# Reading the interface between a nanobody and a head-tail joining protein

Target, a head-tail joining protein or one domain of it: MITVAEIKNNLRIDYDEDDTYLEMLLGAAQLYILGSIEVTVLPDDPKTNTLVFMLVSLWYENRVPATNAIQQQVPFTITAMIHQLRGVV

Starting binder, a nanobody (VHH): QVQLQESGGGLVQPGGSLRLSCAASGFTFSDYYMYWVRQAPEKGLEWVSTIGKDGSPIYYKDSVKGRFTVSRDNAKNTLYLQMNSLKPEDAAQYYCATLSPGRYVRLYRGQGTQVTVSS

Predicted starting complex, target first:
Amino acid sequence: MITVAEIKNNLRIDYDEDDTYLEMLLGAAQLYILGSIEVTVLPDDPKTNTLVFMLVSLWYENRVPATNAIQQQVPFTITAMIHQLRGVV
Amino acid sequence: QVQLQESGGGLVQPGGSLRLSCAASGFTFSDYYMYWVRQAPEKGLEWVSTIGKDGSPIYYKDSVKGRFTVSRDNAKNTLYLQMNSLKPEDAAQYYCATLSPGRYVRLYRGQGTQVTVSS
């Protein structure tokens, strides 16, 4: 699974001040995916990791408040990948 | 094994208050972010609140912000949700939950406690 360290590396963040916020966004992304495909275990599939990264990146780069992260409408690309992920479970 | 047991639900009138509790066992409670989630009949699971390992950070769904207060007592392995100014739309089965880390992220939740709001 994607870690905060991997997220920071991909986003080119070299400071620690947002680590707690990124940890929260990671949990929010996992909950969003779990709720969207209605399962209790995230699928062991490359699309799961890509979705987690895409959601965290979207919310971090757009400064989405943590309270809205799970409820935010997402781009079609993310929605399409969520539908494909349902087919894996 | 992970066990979560919610309690404190009930029937209240609109504007009323309830305090939910969640007793946790089978894991090191203080090492985990905790969540309140809820589910109304025929609806998906809805996130309500998040609380960090030592009681911080705290986050709320916008529709409950200012009305609900999440807290935790790590010495008692207990999570709380104080719900004030309850509305009919808050009626649901409430679950406390946590996410297991690692490759196979799993949602753990209890059996839930029912909150009913009726005039």

Numbering runs sequentially along each chain and follows no antibody scheme. Every structure and outcome here comes from a computer model and is an unverified prediction.

The site combines a helical face with neighboring loops. The target's Thr20, Glu23, Met24, Gly27, Gln30 and Leu31 lie on the helical face, where they meet the nanobody's three complementarity-determining regions (CDRs). CDR3 also runs along the target loop from Thr40 to Asp44, while CDR2 and the framework reach another, from Ala66 to Gln71.

Each step mutates the baseline, meaning the best design so far, and is compared with it. Mutations are always in the binder, and they carry forward only if the variant scores above the baseline.

## 1. Val105Thr/Leu107Ile

In CDR3, Val105 rests against target Gln30 and Leu42, and Leu107 against target Thr40. Their backbones hydrogen-bond to those of Leu42 and Thr40, respectively.

The variant scores below the baseline, and the model cannot place it reliably on the target. Threonine brings a hydroxyl into a partly nonpolar contact, and isoleucine branches closer to the backbone than leucine. Either could disturb the pairing of the two chains.

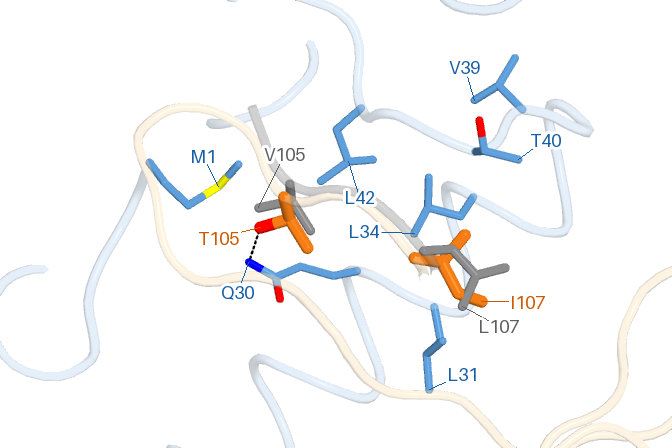
Val105Thr/Leu107Ile, with old side chains in gray, new ones in orange and target residues, including Gln30, Thr40 and Leu42, in blue. Dashes in these pictures mark polar contacts in a single prediction; the description keeps to bonds found in a majority of the models.

## 2. Tyr33Trp/Lys53Asp

Both original residues meet target Glu23: Tyr33 of CDR1 lies against it, and Lys53 of CDR2 forms a salt bridge with it.

This pair scores below the baseline, with no dependable bound structure. Aspartate would face a like charge, and tryptophan needs more room than tyrosine, so both may contribute.

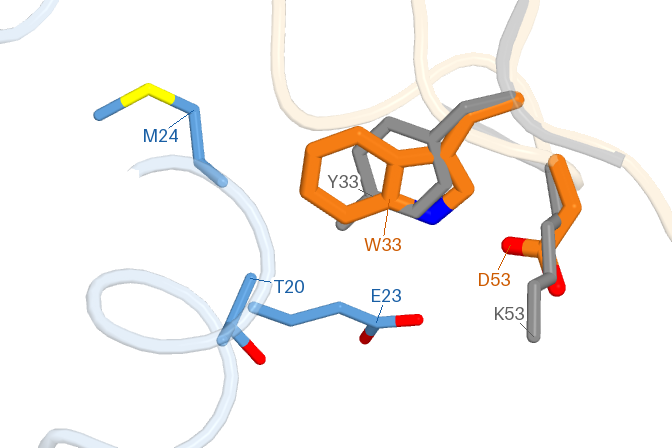
Tyr33Trp/Lys53Asp laid onto the baseline pose, with target Thr20, Glu23 and Met24.

## 3. Arg106Thr

Arg106, in CDR3, leans on Val41 in the target loop.

The variant scores about level with the baseline and is not kept. Thr106 still touches Val41, which suggests that this contact needs neither length nor charge. Nearby, binder Arg103 loses its salt bridge and Tyr104 its hydrogen bond to target Asp44. These bonds seem to add little, as often happens where water competes for polar groups.

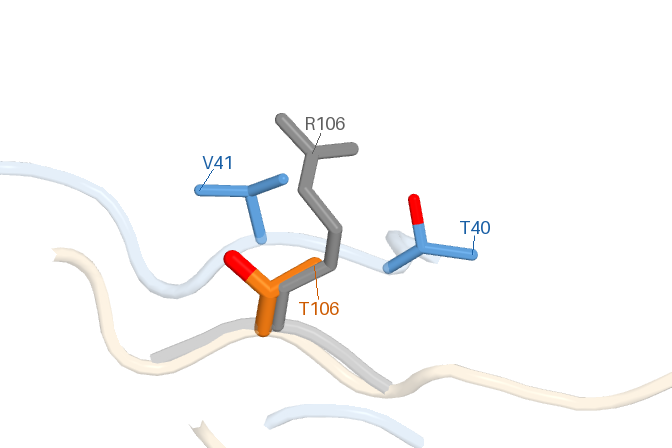
Arg106Thr beside target Thr40 and Val41.

## 4. Lys53Gly

This mutation removes the CDR2 side chain that pairs with target Glu23.

It scores below the baseline, and its position on the target is uncertain. The starting pose may depend on the charge pair, although glycine could also make the loop more flexible and harder to hold in place.

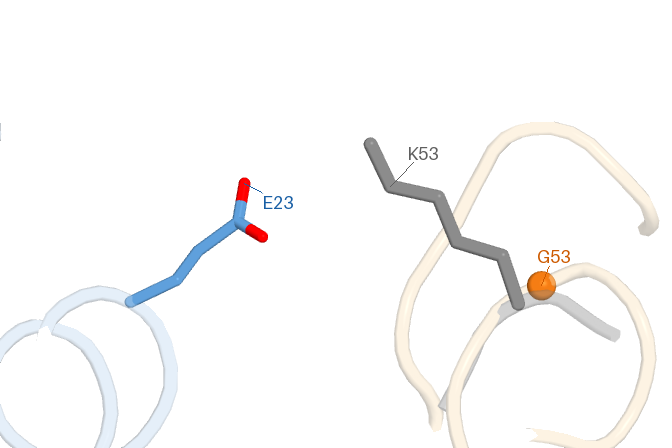
Lys53Gly beside target Glu23.

## 5. Tyr59Glu/Leu107Val

Tyr59 of CDR2 spans the target's helical Met24 and its loop residues Ala66 and Thr67. Leu107 of CDR3 lies along target Thr40, paired backbone to backbone.

Together the mutations score below the baseline, and no trustworthy pose emerges. Glutamate replaces a broad ring with a charge, and valine shortens a nonpolar side chain. Lost packing at either place is a plausible cause.

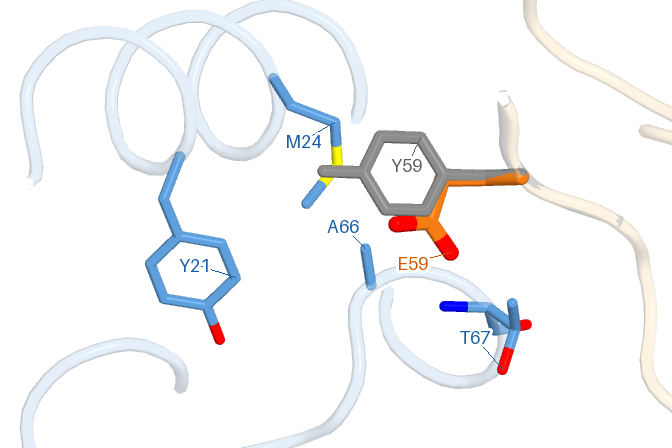
Tyr59Glu laid onto the baseline pose, with target Tyr21, Met24, Ala66 and Thr67.

## 6. Tyr33Phe/Leu99Asn

Binder Tyr33 contacts target Glu23, while Leu99 of CDR3 covers target Gly27 and Leu31.

The result scores below the baseline, leaving the new contacts unresolved. Because Gly27 has no side chain, it leaves room beside Leu31 for a nonpolar partner, a role that asparagine probably fills poorly. Losing the tyrosine hydroxyl near Glu23 may matter too.

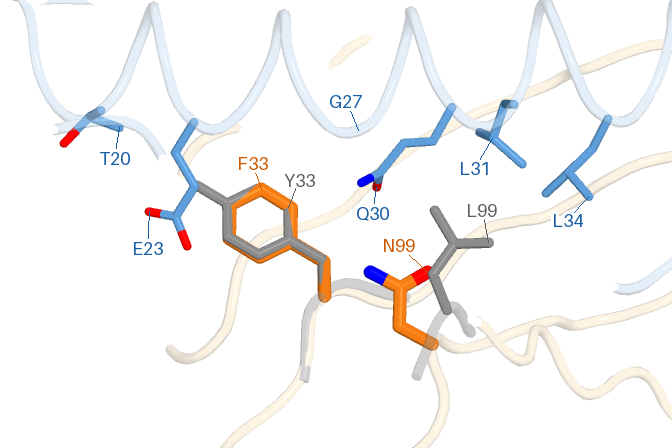
Tyr33Phe/Leu99Asn laid onto the baseline pose, near target Glu23, Gly27 and Leu31.

## 7. Leu99Phe/Tyr104His

Both positions are in CDR3. Leu99 sits over target Gly27 and Leu31, and Tyr104 touches and hydrogen-bonds to target Asp44.

This variant scores below the baseline and cannot be positioned with confidence. Phenylalanine is nonpolar, but its rigid ring may fit the helix less well than leucine. The accompanying histidine prevents a firm conclusion.

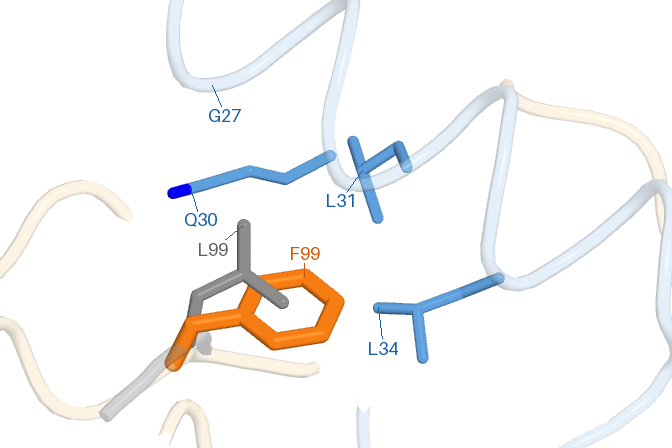
Leu99Phe laid onto the baseline pose, with target Gly27, Gln30, Leu31 and Leu34.

## 8. Lys53Asp

Here the charge of Lys53, the salt-bridge partner of target Glu23, is reversed with no other change.

The single mutant scores below the baseline, without a reliable pose. The tryptophan of step 2 is therefore not needed for a decline. Since glycine also does poorly here, losing lysine may be explanation enough, with repulsion a possible extra cost.

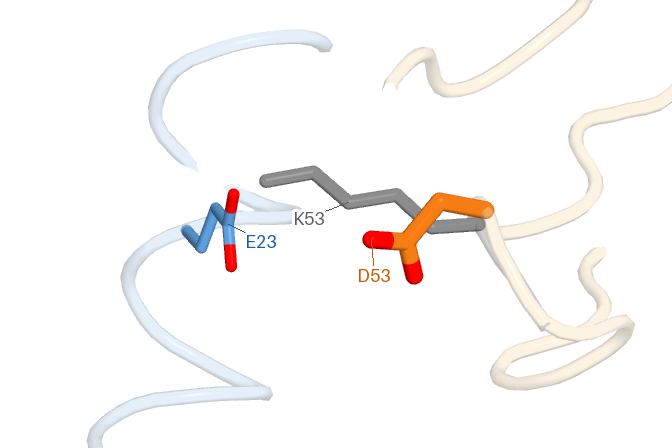
Lys53Asp laid onto the baseline pose, with target Glu23.

## 9. Tyr35Leu/Arg103Lys

Tyr35 of CDR1 presses against target Leu31, and Arg103 of CDR3 pairs with target Asp44.

The combination scores below the baseline, and how it would dock is unclear. Lysine keeps the charge, and step 3 suggests that this salt bridge is dispensable. Suspicion falls on the lost ring at position 35, though that mutation is not tested alone.

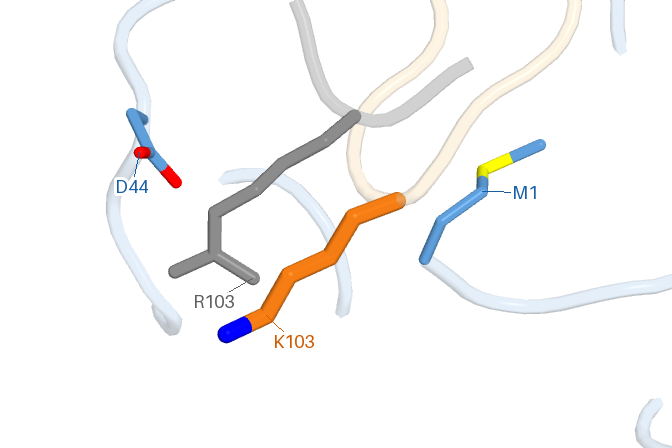
Arg103Lys with target Met1 and Asp44.

## 10. Gly52Asn

Gly52 sits in CDR2 and has no consistent contact with the target.

The variant scores far above the baseline and replaces it. Asn52 itself only grazes target Thr20, but contacts shift elsewhere. Binder Tyr33 gains a hydrogen bond to target Glu23, and framework residues Val37 and Trp47 meet target Leu31 and Gln72, respectively. The binder also gives up the Lys53 salt bridge to Glu23, the Tyr59 contact with Ala66 and the Lys61 hydrogen bond to Gln71.

So light a touch does not explain so large a gain. Asparagine may restrict the CDR2 backbone and favor a different seating, one that does without the Lys53 charge pair.

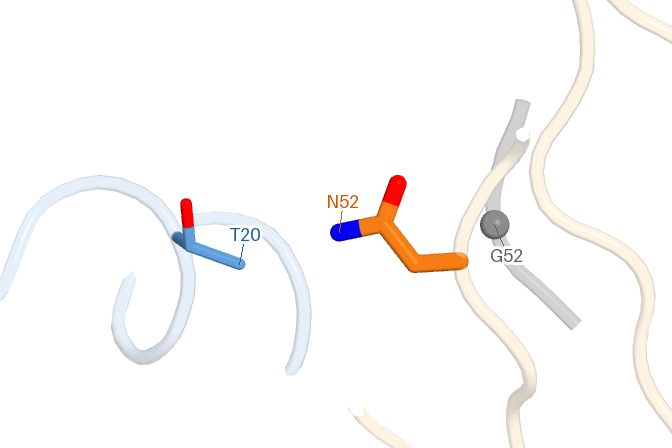
Gly52Asn beside target Thr20.

## 11. Thr50Trp/Ile58Ala

In CDR2, Thr50 touches target Met24, and Ile58 hydrogen-bonds through its backbone to target Asn68.

This pair scores above the baseline, and both mutations carry forward. Trp50 covers target Thr20 as well as Met24, and binder Trp47 now joins it on Met24. Ala58 keeps the backbone bond, while binder Tyr33 loses its hydrogen bond to Glu23. Broader packing around the methionine is a reasonable explanation, but alanine's share is unknown.

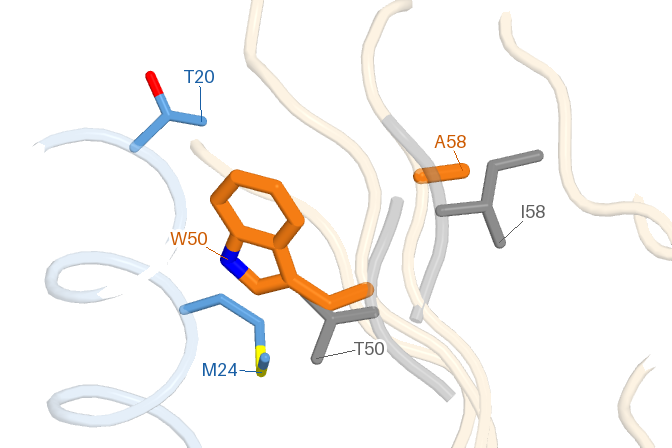
Thr50Trp/Ile58Ala with target Thr20 and Met24.

## 12. Trp50Ile/Arg103Lys

Binder Trp50 lies across target Thr20 and Met24, and Arg103 forms its salt bridge with target Asp44.

The variant scores about the same as the baseline, which stays. Ile50 contacts target Met24 and Ala28, while Lys103 finds no lasting partner. Binder Tyr33 and Asn52 move onto Met24, and Tyr33 regains its bond to Glu23. In exchange, binder Trp47, Pro57 and Asp62 lose contact with target Met24, Thr20 and Ala69, respectively. Met24 can apparently be covered in more than one way, and the Asp44 salt bridge again looks optional.

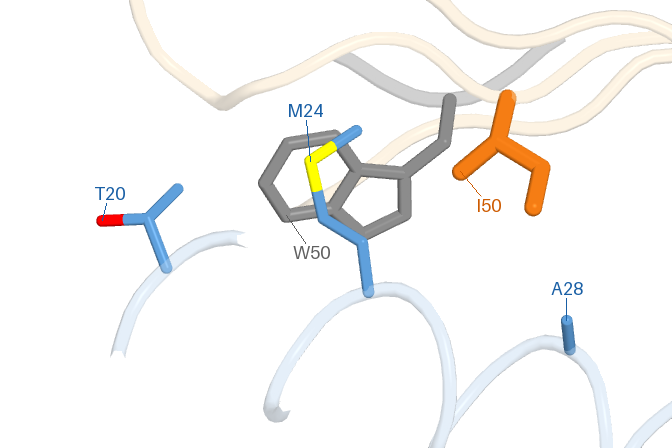
Trp50Ile with target Thr20, Met24 and Ala28.

## 13. Gly102Trp

Gly102, in CDR3, only brushes target Met1.

With tryptophan here, the design scores far below the baseline and has no credible pose. Lost contacts hardly account for this. Glycine allows backbone angles that other residues resist, so CDR3 may need it in order to turn, or may lack room for a large side chain.

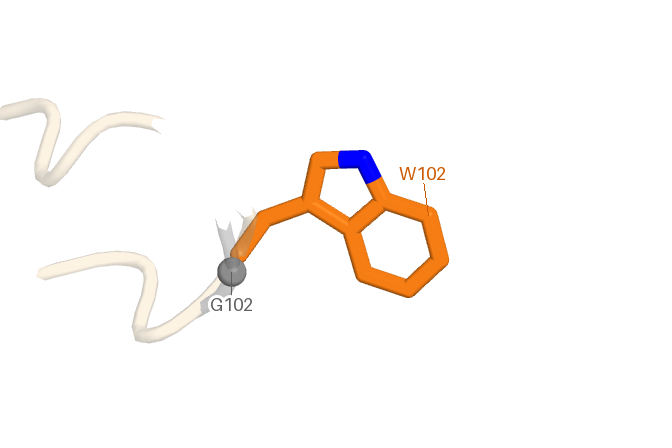
Gly102Trp, with no target residue near enough to be drawn.

## 14. Tyr33Lys/Leu99His

Both residues face the target helix, Tyr33 at Glu23 and Leu99 at Gly27 and Leu31.

The double mutant scores far below the baseline, and its contacts cannot be assigned. Lysine could in principle pair with Glu23, but any such benefit seems outweighed by the lost tyrosine ring, the polar histidine beside Leu31, or both.

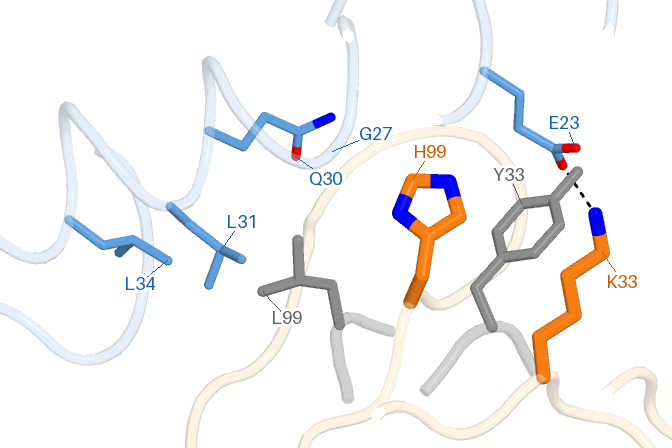
Tyr33Lys/Leu99His near target Glu23, Gly27 and Leu31.

## 15. Leu99Ile/Val105Ser

Leu99 covers target Gly27 and Leu31. Further along CDR3, Val105 touches target Met1, Gln30 and Leu42 and pairs with the Leu42 backbone.

These mutations score far below the baseline, with no convincing placement. Serine offers less nonpolar surface than valine, and isoleucine differs from leucine in shape despite its equal size. Either could loosen the fit of CDR3.

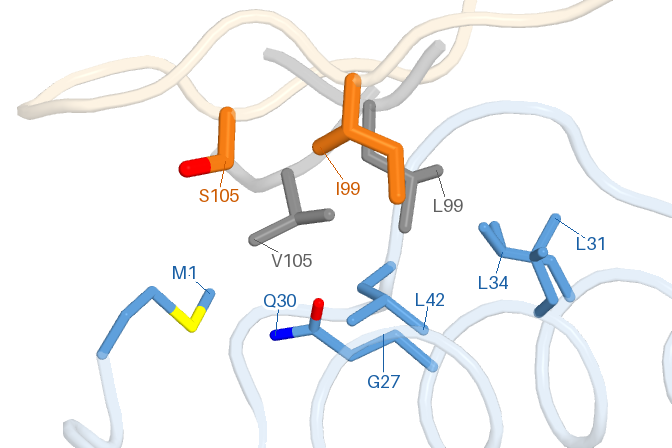
Leu99Ile/Val105Ser laid onto the baseline pose, near target Met1, Gly27, Gln30, Leu31 and Leu42.

## 16. Tyr35His/Pro101Tyr

Tyr35 of CDR1 lies against target Gly27 and Leu31, whereas Pro101 of CDR3 has no regular partner on the target.

Scoring above the baseline, this variant takes its place. His35 preserves the helix contacts with a smaller ring. Tyr101 reaches target Met1 and Gln30, hydrogen-bonding to the latter, and binder Tyr104 settles against target Val41. The added surface at position 101 is a likely contributor, although the two mutations cannot be credited separately.

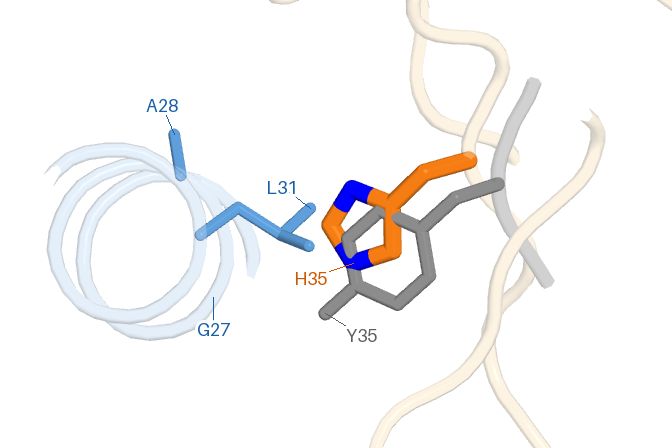
Tyr35His with target Gly27, Ala28 and Leu31.

## 17. Tyr101Phe/Gly102Arg

In CDR3, Tyr101 contacts target Met1 and Gln30 and hydrogen-bonds to Gln30. Its neighbor Gly102 makes only glancing contact with Met1.

The pair scores far below the baseline, and the bound arrangement is uncertain. Phenylalanine lacks the hydroxyl that probably bonds to Gln30. However, step 13 shows that a large residue at position 102 can cause such a drop alone, so the hydroxyl's value remains open.

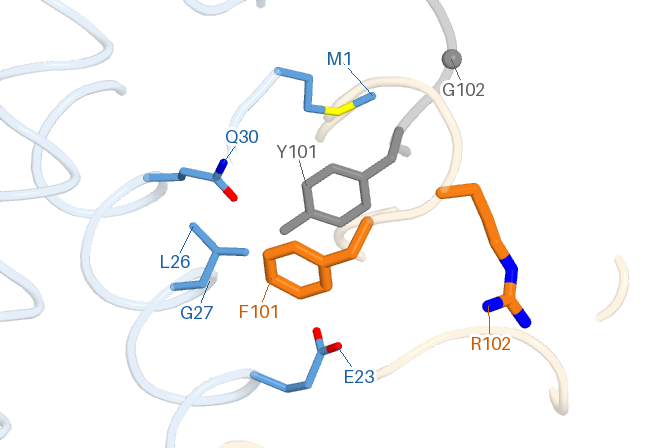
Tyr101Phe/Gly102Arg laid onto the baseline pose, near target Met1, Leu26 and Gln30.

## The resulting design

The best design overall is that of step 16, which carries Tyr35His/Thr50Trp/Gly52Asn/Ile58Ala/Pro101Tyr. It scores far above the starting nanobody, and its interface is predicted with moderate confidence.

Final sequence: QVQLQESGGGLVQPGGSLRLSCAASGFTFSDYYMHWVRQAPEKGLEWVSWINKDGSPAYYKDSVKGRFTVSRDNAKNTLYLQMNSLKPEDAAQYYCATLSYGRYVRLYRGQGTQVTVSS

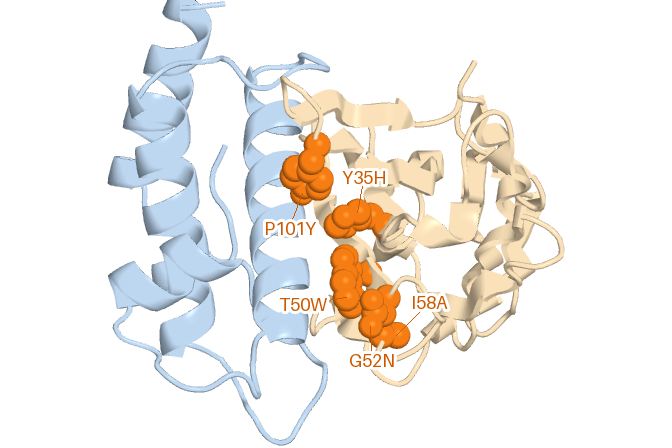
The final complex, with the target in pale blue, the binder in pale orange and side chains that differ from the start as orange spheres.

## What this target wants from a binder

The predictions favor broad, largely nonpolar coverage of the helix. Binder Trp47, Trp50 and Tyr59 surround target Met24, with isoleucine a possible alternative at 50. Leu99 and a ring at binder position 35 cover target Gly27 and Leu31, while Tyr33 and Tyr101 meet the target's more polar Glu23 and Gln30.

At the target's loops, they favor backbone pairing: binder Val105 and Leu107 with target Leu42 and Thr40, supported by nonpolar side chains, and framework Tyr60 and Asp62 with target Ile70. The binder's own loop shape also seems to matter, with asparagine preferred to glycine at 52 and glycine preferred to bulky residues at 102. Charge at binder position 106 and the salt bridge to target Asp44 appear dispensable.

The clearest things to avoid are a large side chain at 102 and, at least in the starting pose, glycine or aspartate at 53. Every variant that changes Tyr33, Tyr59, Leu99, Val105 or Leu107 also scores below its baseline. That evidence comes only from paired mutations, but on balance the predictions favor leaving those binder residues in place.